# Shaping a nanobody interface against a response regulator receiver domain

The target is a response regulator receiver domain-containing protein from Pedobacter, possibly just one domain of it.

Target sequence: MELKKILVIDTEIHMLNLLGVILKGRYDLSMQSGPVEAMQWLHKGNMPDIIISEINMPYMSGSELISNLKISGLYRHIPIIVLSGIKDLSTQISAIPFKVDAYFSKPFNPLDLEMAMSNILASHAVN

Starting nanobody, numbered sequentially along the chain: EVQLVESGGGVVQPGGSLRLSCVASRIISGEYIMAWYRQTPGNQRDWLATIFINPFPIYADSVKGRFTVSRDNAKNTVYLQMNSLRPEDTALYYCRDDMGVYWGQGTLVTVSS

A model of the two together, with the target as the first chain:
């Protein structure tokens, strides 16, 4: 059985490395260093089961990235988890006109992240 | 439902330029995501460029710096400006609406001397 594919988007290499350690072996990870690279990866025909994304990024803010994903007929069904060190994350998430499936402030508890991922994947597997 | 019609294809010499147009049959809000693809015989369609809502467009590495996508919302039209054309750019070119995942019929571009 193939591992679930996770697209991870963060401009900080240390965060990408950390998530790689936490999630490696349990998921098929694709690490992208920014929103443009992530959108290119998707448009090349790749389809993740979950997107884990920062929102404080250059060129395309996380709210812009989330909006472009949610209006797309190809991508709007992909669950999105926000993982961010931005100040007052709950307020920033509330300002996004589209719902995300979960969000966590950095520093985060890996068990809470993994539980959210498992819950999301279980609900999508039934469908 | 949106119907898409590509035009502007033709025969051009290497190093030449063409501008493709993709016209939607219905009014497209400024919130549309549109993409360009191309296809050679026996191969899958290759992604070239996408224009998003309110940031700049993105491009495949093979065309970056040579192709430019743009949008005229008043005309319900997306353009692909193709410069410095090469023989390997010979293909059937398609636009695609990413909201409803609709394809145009394609316009042929041939680059040869």
């Amino acid at each position: 059985m193939e591992l679930k594919k996770i697209l991870v988007i963060d401009t900080e290499i240390h965060m990408l490395n950390l998530l790689g350690v936490i999630l490696k072996g349990r998921y098929d990870l694709s690490m992208q260093s920014g929103p443009v690279e992530a959108m290119q990866w998707l448009h090349k025909g790749n389809m993740p089961d979950i997107i884990i994304s920062e929102i404080n990024m250059p060129y395309m803010s996380g709210s812009e990235l989330i909006s472009n994903l949610k209006i797309s007929g190809l991508y709007r069904h992909i669950p999105i988890i926000v993982l961010s060190g931005i100040k007052d994350l709950s307020t920033q998430i509330s300002a996004i006109p589209f719902k995300v499936d979960a969000y966590f402030s950095k520093p985060f508890n890996p068990l809470d992240l993994e539980m959210a991922m498992s819950n999301i994947l279980a609900s999508h597997a039934v469908n | 439902e949106v119907q898409l019609v590509e035009s502007g294809g033709g025969v051009v010499q290497p190093g030449g330029s063409l501008r493709l147009s993709c016209v939607a049959s219905r009014i497209i809000s400024g919130e549309y995501i549109m993409a360009w693809y191309r296809q050679t015989p026996g191969n899958q369609r290759d992604w070239l460029a996408t224009i998003f809502i309110n940031p700049f467009p993105i491009y495949a590495d093979s065309v970056k710096g040579r192709f430019t996508v743009s949008r005229d919302n008043a005309k319900n039209t997306v353009y692909l400006q193709m410069n410095s054309l090469r023989p390997e750019d010979t293909a059937l070119y398609y636009c695609r609406d990413d909201m409803g995942v609709y394809w145009g019929q394609g316009t042929l571009v041939t680059v040869s001397s």

All structures here are computer models, and every effect on binding is predicted from them rather than measured.

## Variant 1

Thr50Asn + Asp98Ser, in CDR2 and CDR3, gives a large predicted loss, so the starting design remains the baseline. Both original side chains hydrogen-bond to target His43, and Asp98 also pairs backbone to backbone with target Gly73. The variant has no reliable docked position. Disturbing both partners of the histidine may remove a polar anchor.

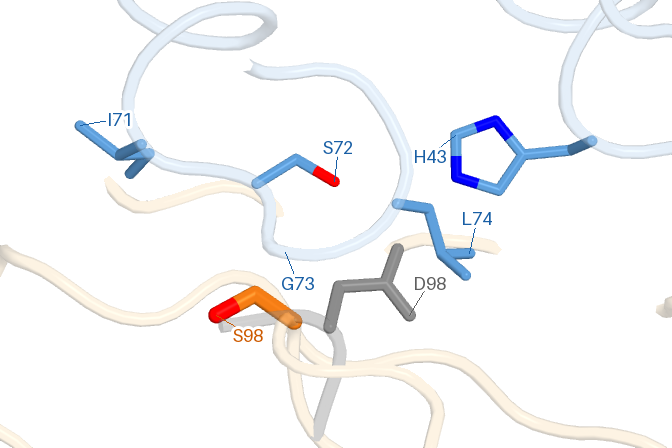
Asp98Ser, overlaid on the baseline pose near target His43 and Gly73, with the old side chain gray, the new one orange and target residues blue. Only one of the repeated predictions is pictured each time, with dashes for its possible hydrogen bonds; a bond that most other predictions lack is treated as absent in the text.

## Variant 2

Phe52Glu + Tyr59Ile, both in CDR2, also produces a large predicted loss and is discarded. Phe52 lies against target Met39, His43, Met60 and Asn68, while the backbone of binder Tyr59 hydrogen-bonds to target Gln40. No trustworthy pose emerges. Burying a carboxylate beside methionines is a plausible cause, since it must shed water with little compensation.

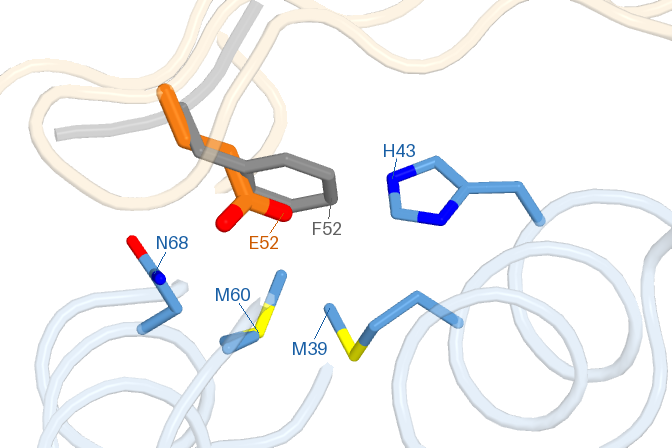
Phe52Glu, overlaid on the baseline pose among target Met39, His43, Met60 and Asn68.

## Variant 3

Phe56Trp + Met99Thr brings a predicted gain and becomes the baseline. In CDR2, the larger ring keeps target Tyr59 and reaches target Met60, which binder Phe52 releases. In CDR3, threonine preserves the backbone hydrogen bonds to target Gly73 and Arg76. Binder Ile33 also picks up target Ser72, and binder Ile53 adds target Ser67 and Asn68. Closer seating may explain the gain, though neither replacement can take sole credit.

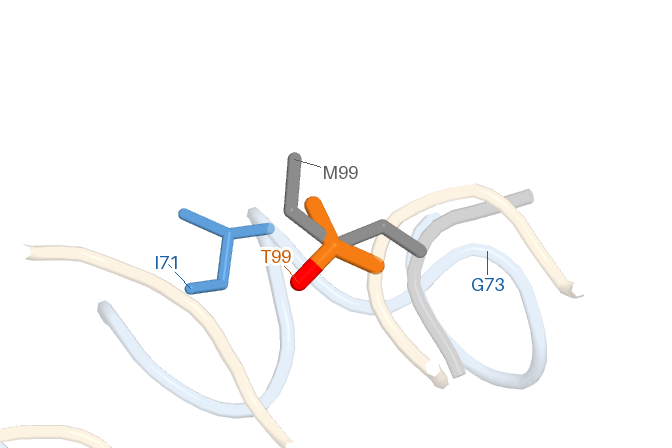
Met99Thr beside target Ile71 and Gly73.

## Variant 4

Ile33Val + Ile53Met results in a predicted loss, and the baseline stands. These CDR1 and CDR2 isoleucines both meet target Asn68 and Ile71, with Ile33 also touching target Ser72, and Ile53 touching target Ser67 and bonding through its backbone to Asn68. Each new residue retains only Ile71. The shorter valine and flexible methionine apparently cover this helix less well.

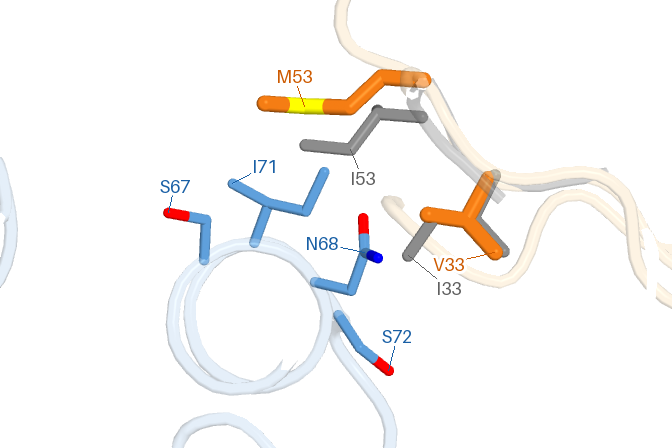
Ile33Val + Ile53Met beside target Ser67, Asn68, Ile71 and Ser72.

## Variant 5

With Phe52Leu + Thr99Val comes a large predicted gain, and both replacements are carried forward. Leucine keeps target Met39 and Asn68 but gives up target His43. Valine swaps threonine's hydroxyl for a methyl group and now touches target Ile71, with the backbone bonds intact. Framework Trp47 reaches target Lys44, while binder Tyr59 loses its bond to target Gln40. Better nonpolar fit is a reasonable explanation, but either position could supply it.

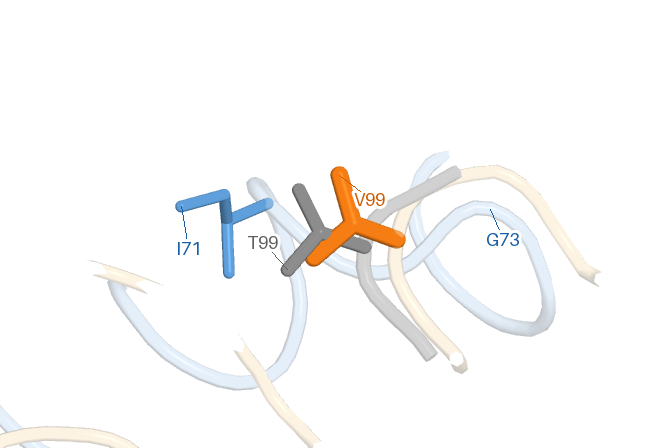
Thr99Val next to target Ile71 and Gly73.

## Variant 6

Asp98Thr + Val99Leu leads to a large predicted loss and is dropped. In the baseline, this CDR3 pair bonds to target His43, Gly73 and Arg76 and rests against target Ile71 and Leu74. The variant cannot be placed with confidence. Threonine lacks aspartate's charge and may miss the histidine, while leucine shifts the branch point beside Ile71.

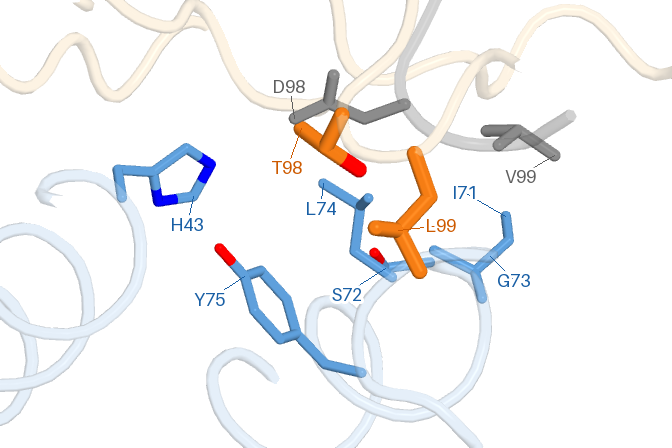
Asp98Thr + Val99Leu, overlaid on the baseline pose near target His43 and Ile71 through Tyr75.

## Variant 7

For Leu52Arg + Asp98Tyr, the outcome is a large predicted loss, leaving the baseline unchanged. A long, charged side chain replaces the leucine against target Met39, and a bulky ring replaces the carboxylate bonded to target His43. No dependable pose results, and either mismatch could be responsible.

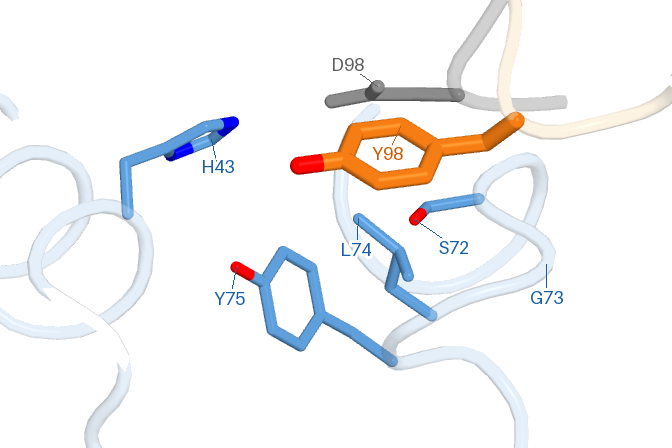
Asp98Tyr, overlaid on the baseline pose near target His43 and Ser72 through Tyr75.

## Variant 8

Asp98Ser + Val99Ala is set aside after a large predicted loss. The modelled docking is again uncertain. Serine may be too short to reach target His43, and alanine offers little to target Ile71. Every variant lacking Asp98 has fared this way, which suggests that the aspartate matters, although each also carries another replacement.

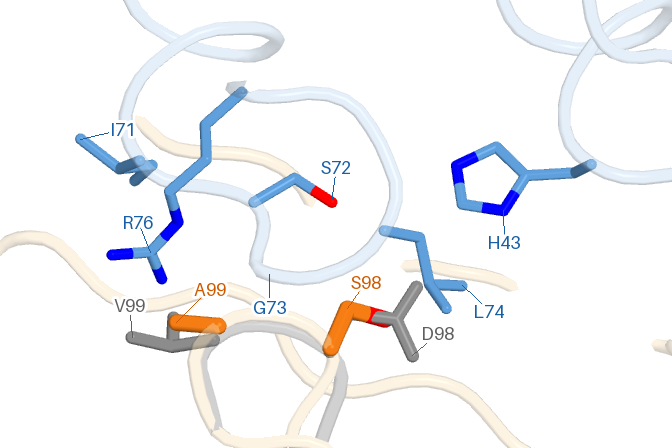
Asp98Ser + Val99Ala with target His43, Ile71, Gly73, Leu74 and Arg76.

## Variant 9

Trp56Phe + Gly100Asp yields a predicted gain and is the new baseline. The restored phenylalanine holds target Tyr59 and Met60 and adds target Val36, and binder Tyr59 regains its backbone bond to target Gln40. CDR3 position 100 makes no lasting target contact before or after, so contacts cannot explain any contribution from it. Position 56 has now moved in both directions within favorable pairs, a reminder that a replacement's value may depend on its partner and surroundings.

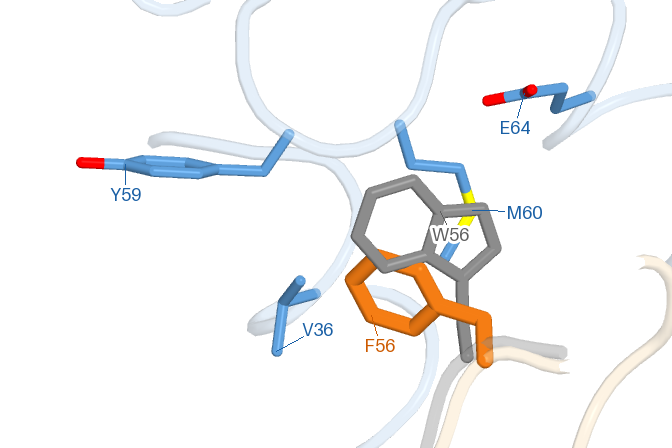
Trp56Phe among target Val36, Tyr59, Met60 and Glu64.

## Variant 10

Tyr59Asn + Val99Glu shows a predicted loss and is not kept. The backbone bonds at both positions survive, as main-chain interactions often do. However, glutamate loses target Ile71, and binder Arg96 and Asp98 both come away from target Leu74. A charge beside this nonpolar patch may loosen CDR3, and no salt bridge with target Arg76 appears in return.

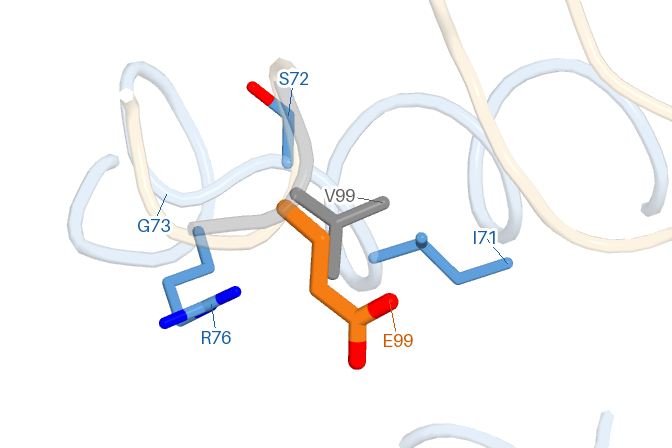
Val99Glu near target Ile71, Ser72, Gly73 and Arg76.

## Variant 11

Ile53Leu + Asn54Arg makes essentially no predicted difference, so the baseline is retained. Leucine reproduces isoleucine's contacts with target Ser67, Asn68 and Ile71. Where CDR2 Asn54 only grazes target Glu64, arginine forms a salt bridge with it and hydrogen-bonds to the backbone of target Tyr59. Meanwhile, binder Trp47 loses target Lys44. Surface salt bridges compete with water, which may be why the new bonds bring no net benefit.

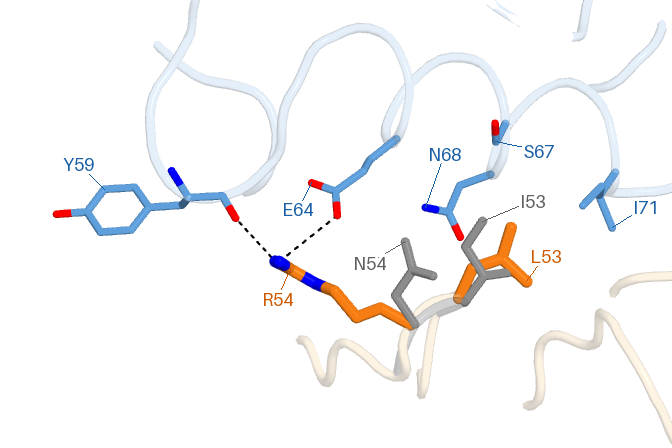
Ile53Leu + Asn54Arg with target Tyr59, Glu64, Ser67, Asn68 and Ile71.

## Variant 12

A predicted loss follows Ile53Phe + Phe56Tyr, and neither replacement stays. Phe53 keeps the same partners as isoleucine, but Tyr56 loses target Tyr59, and binder Val99 separates from target Ile71. The extra bulk at 53 or the hydroxyl at 56 may shift the loops slightly.

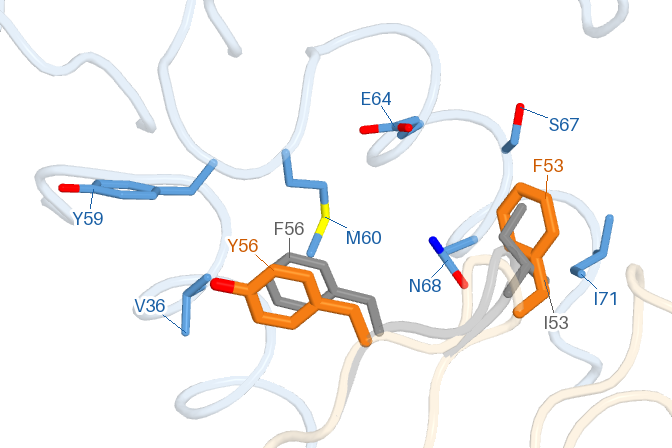
Ile53Phe + Phe56Tyr with target Val36, Tyr59, Met60, Asn68 and Ile71.

## Variant 13

Leu52Ile + Phe56Leu causes a large predicted loss, so the baseline holds. Ile52 keeps target Asn68 but misses target Met39, and Leu56 has no persistent contact where the ring met target Val36, Tyr59 and Met60. Binder Pro55 picks up Met60, but binder Ile53 stops packing against target Ser67 and Asn68. Both new side chains are hydrophobic, so shape and reach seem to matter too.

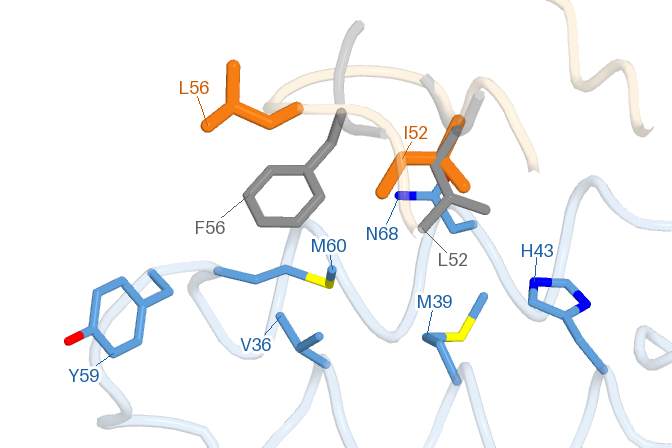
Leu52Ile + Phe56Leu among target Val36, Met39, Tyr59, Met60 and Asn68.

## Variant 14

Ile53Leu + Val99Ile leaves predicted binding about level, and the baseline continues. Both residues keep their predecessors' contacts, including those with target Ile71 and the backbone bonds. These similar branched side chains appear to be tolerated without engaging anything new.

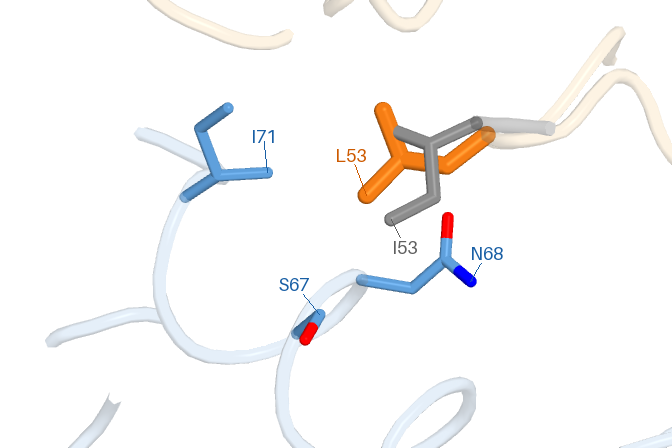
Ile53Leu against target Ser67, Asn68 and Ile71.

## Variant 15

Ile58Val + Val99Ile returns a predicted loss and is passed over. Ile99 again preserves valine's contacts. In CDR2, the shorter Val58 keeps target Met39 and Gln40 but loses target His43, and binder Trp47 slips off target Lys44. Since Ile99 was tolerated in variant 14, the shortening at 58 is the likelier cause, though it is not tested alone.

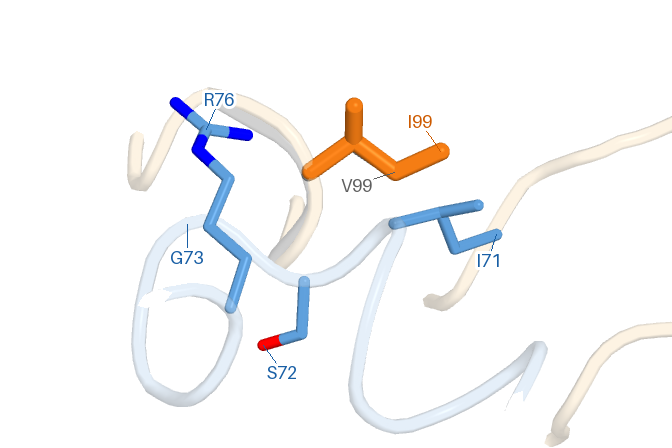
Val99Ile beside target Ile71, Ser72, Gly73 and Arg76.

## Variant 16

From Ile53Tyr + Asn54Lys comes a predicted loss, with no change of baseline. Tyrosine retains target Ser67 and Ile71 and the backbone bond to target Asn68, but no longer packs against that asparagine. Lysine, like Asn54, only brushes target Glu64, so a nearby opposite charge does not guarantee a salt bridge. Together with variant 12, this suggests that rings suit position 53 poorly.

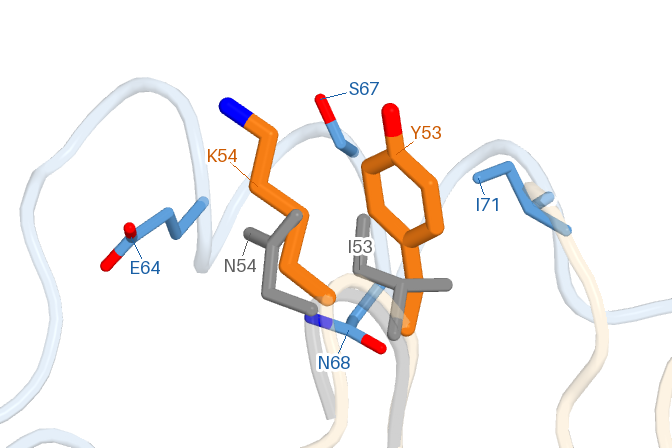
Ile53Tyr + Asn54Lys near target Glu64, Ser67, Asn68 and Ile71.

## Variant 17

Ile53Asn + Ile58Asn gives a large predicted loss and is discarded. Ile53 covers target Ser67, Asn68 and Ile71, while Ile58 covers target Met39, Gln40 and His43. With polar amides at both positions, no credible pose is found, probably because CDR2 gives up nonpolar packing on both helices at once.

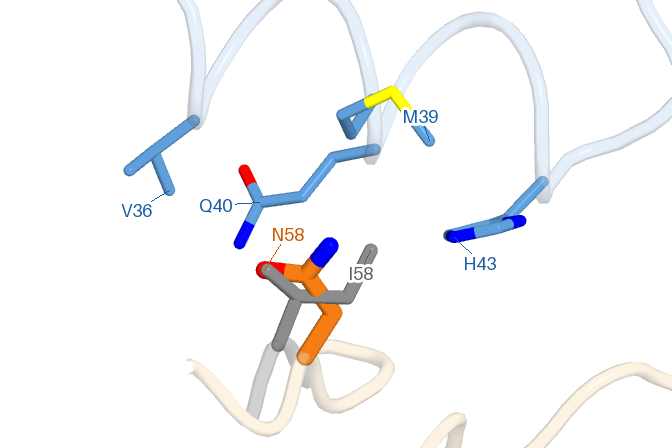
Ile58Asn with target Val36, Met39, Gln40 and His43.

## The resulting design

The best design is variant 9, which differs from the start by Phe52Leu + Met99Val + Gly100Asp. It shows a large predicted gain over the starting nanobody, and its interface is modelled with confidence.

Final sequence: EVQLVESGGGVVQPGGSLRLSCVASRIISGEYIMAWYRQTPGNQRDWLATILINPFPIYADSVKGRFTVSRDNAKNTVYLQMNSLRPEDTALYYCRDDVDVYWGQGTLVTVSS

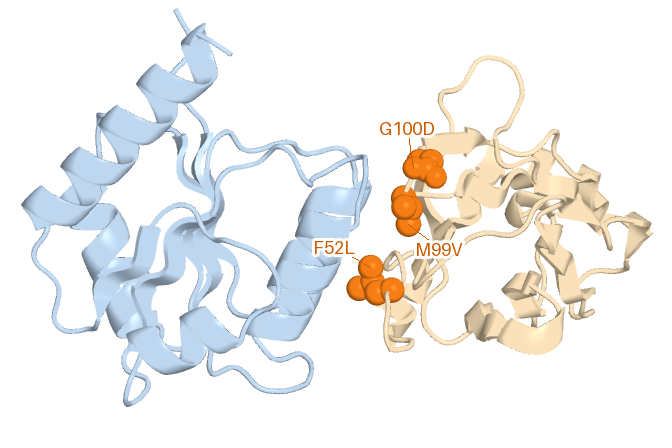
The final complex, with the target pale blue, the binder pale orange and side chains that differ from the start as orange spheres.

## What the predictions favor for this target

Because replacements come in pairs, preferences at single positions are inferences. The predictions favor a polar anchor on target His43, supplied by binder Thr50 and Asp98. The backbone of binder residues 98 and 99 bonds to target Gly73 and Arg76, while binder Arg96 and Val101 rest against target Leu74.

Around that anchor, they favor well-fitted nonpolar side chains. Target Ile71 is best served by binder Ile33, isoleucine or leucine at 53, and valine or isoleucine at 99. Target Met39 suits binder Leu52 and Ile58, with framework Trp47 farther along the same helix. The patch formed by target Val36, Tyr59 and Met60 calls for an aromatic ring at binder position 56, phenylalanine in the best design.

The changes to avoid are replacing binder Asp98, putting charge at 52 or 99, shortening 33 or 58, placing rings at 53, removing the ring at 56, and making 53 and 58 polar. A salt bridge to target Glu64 offers no clear predicted advantage, so preserving the anchor and the packing around it comes first.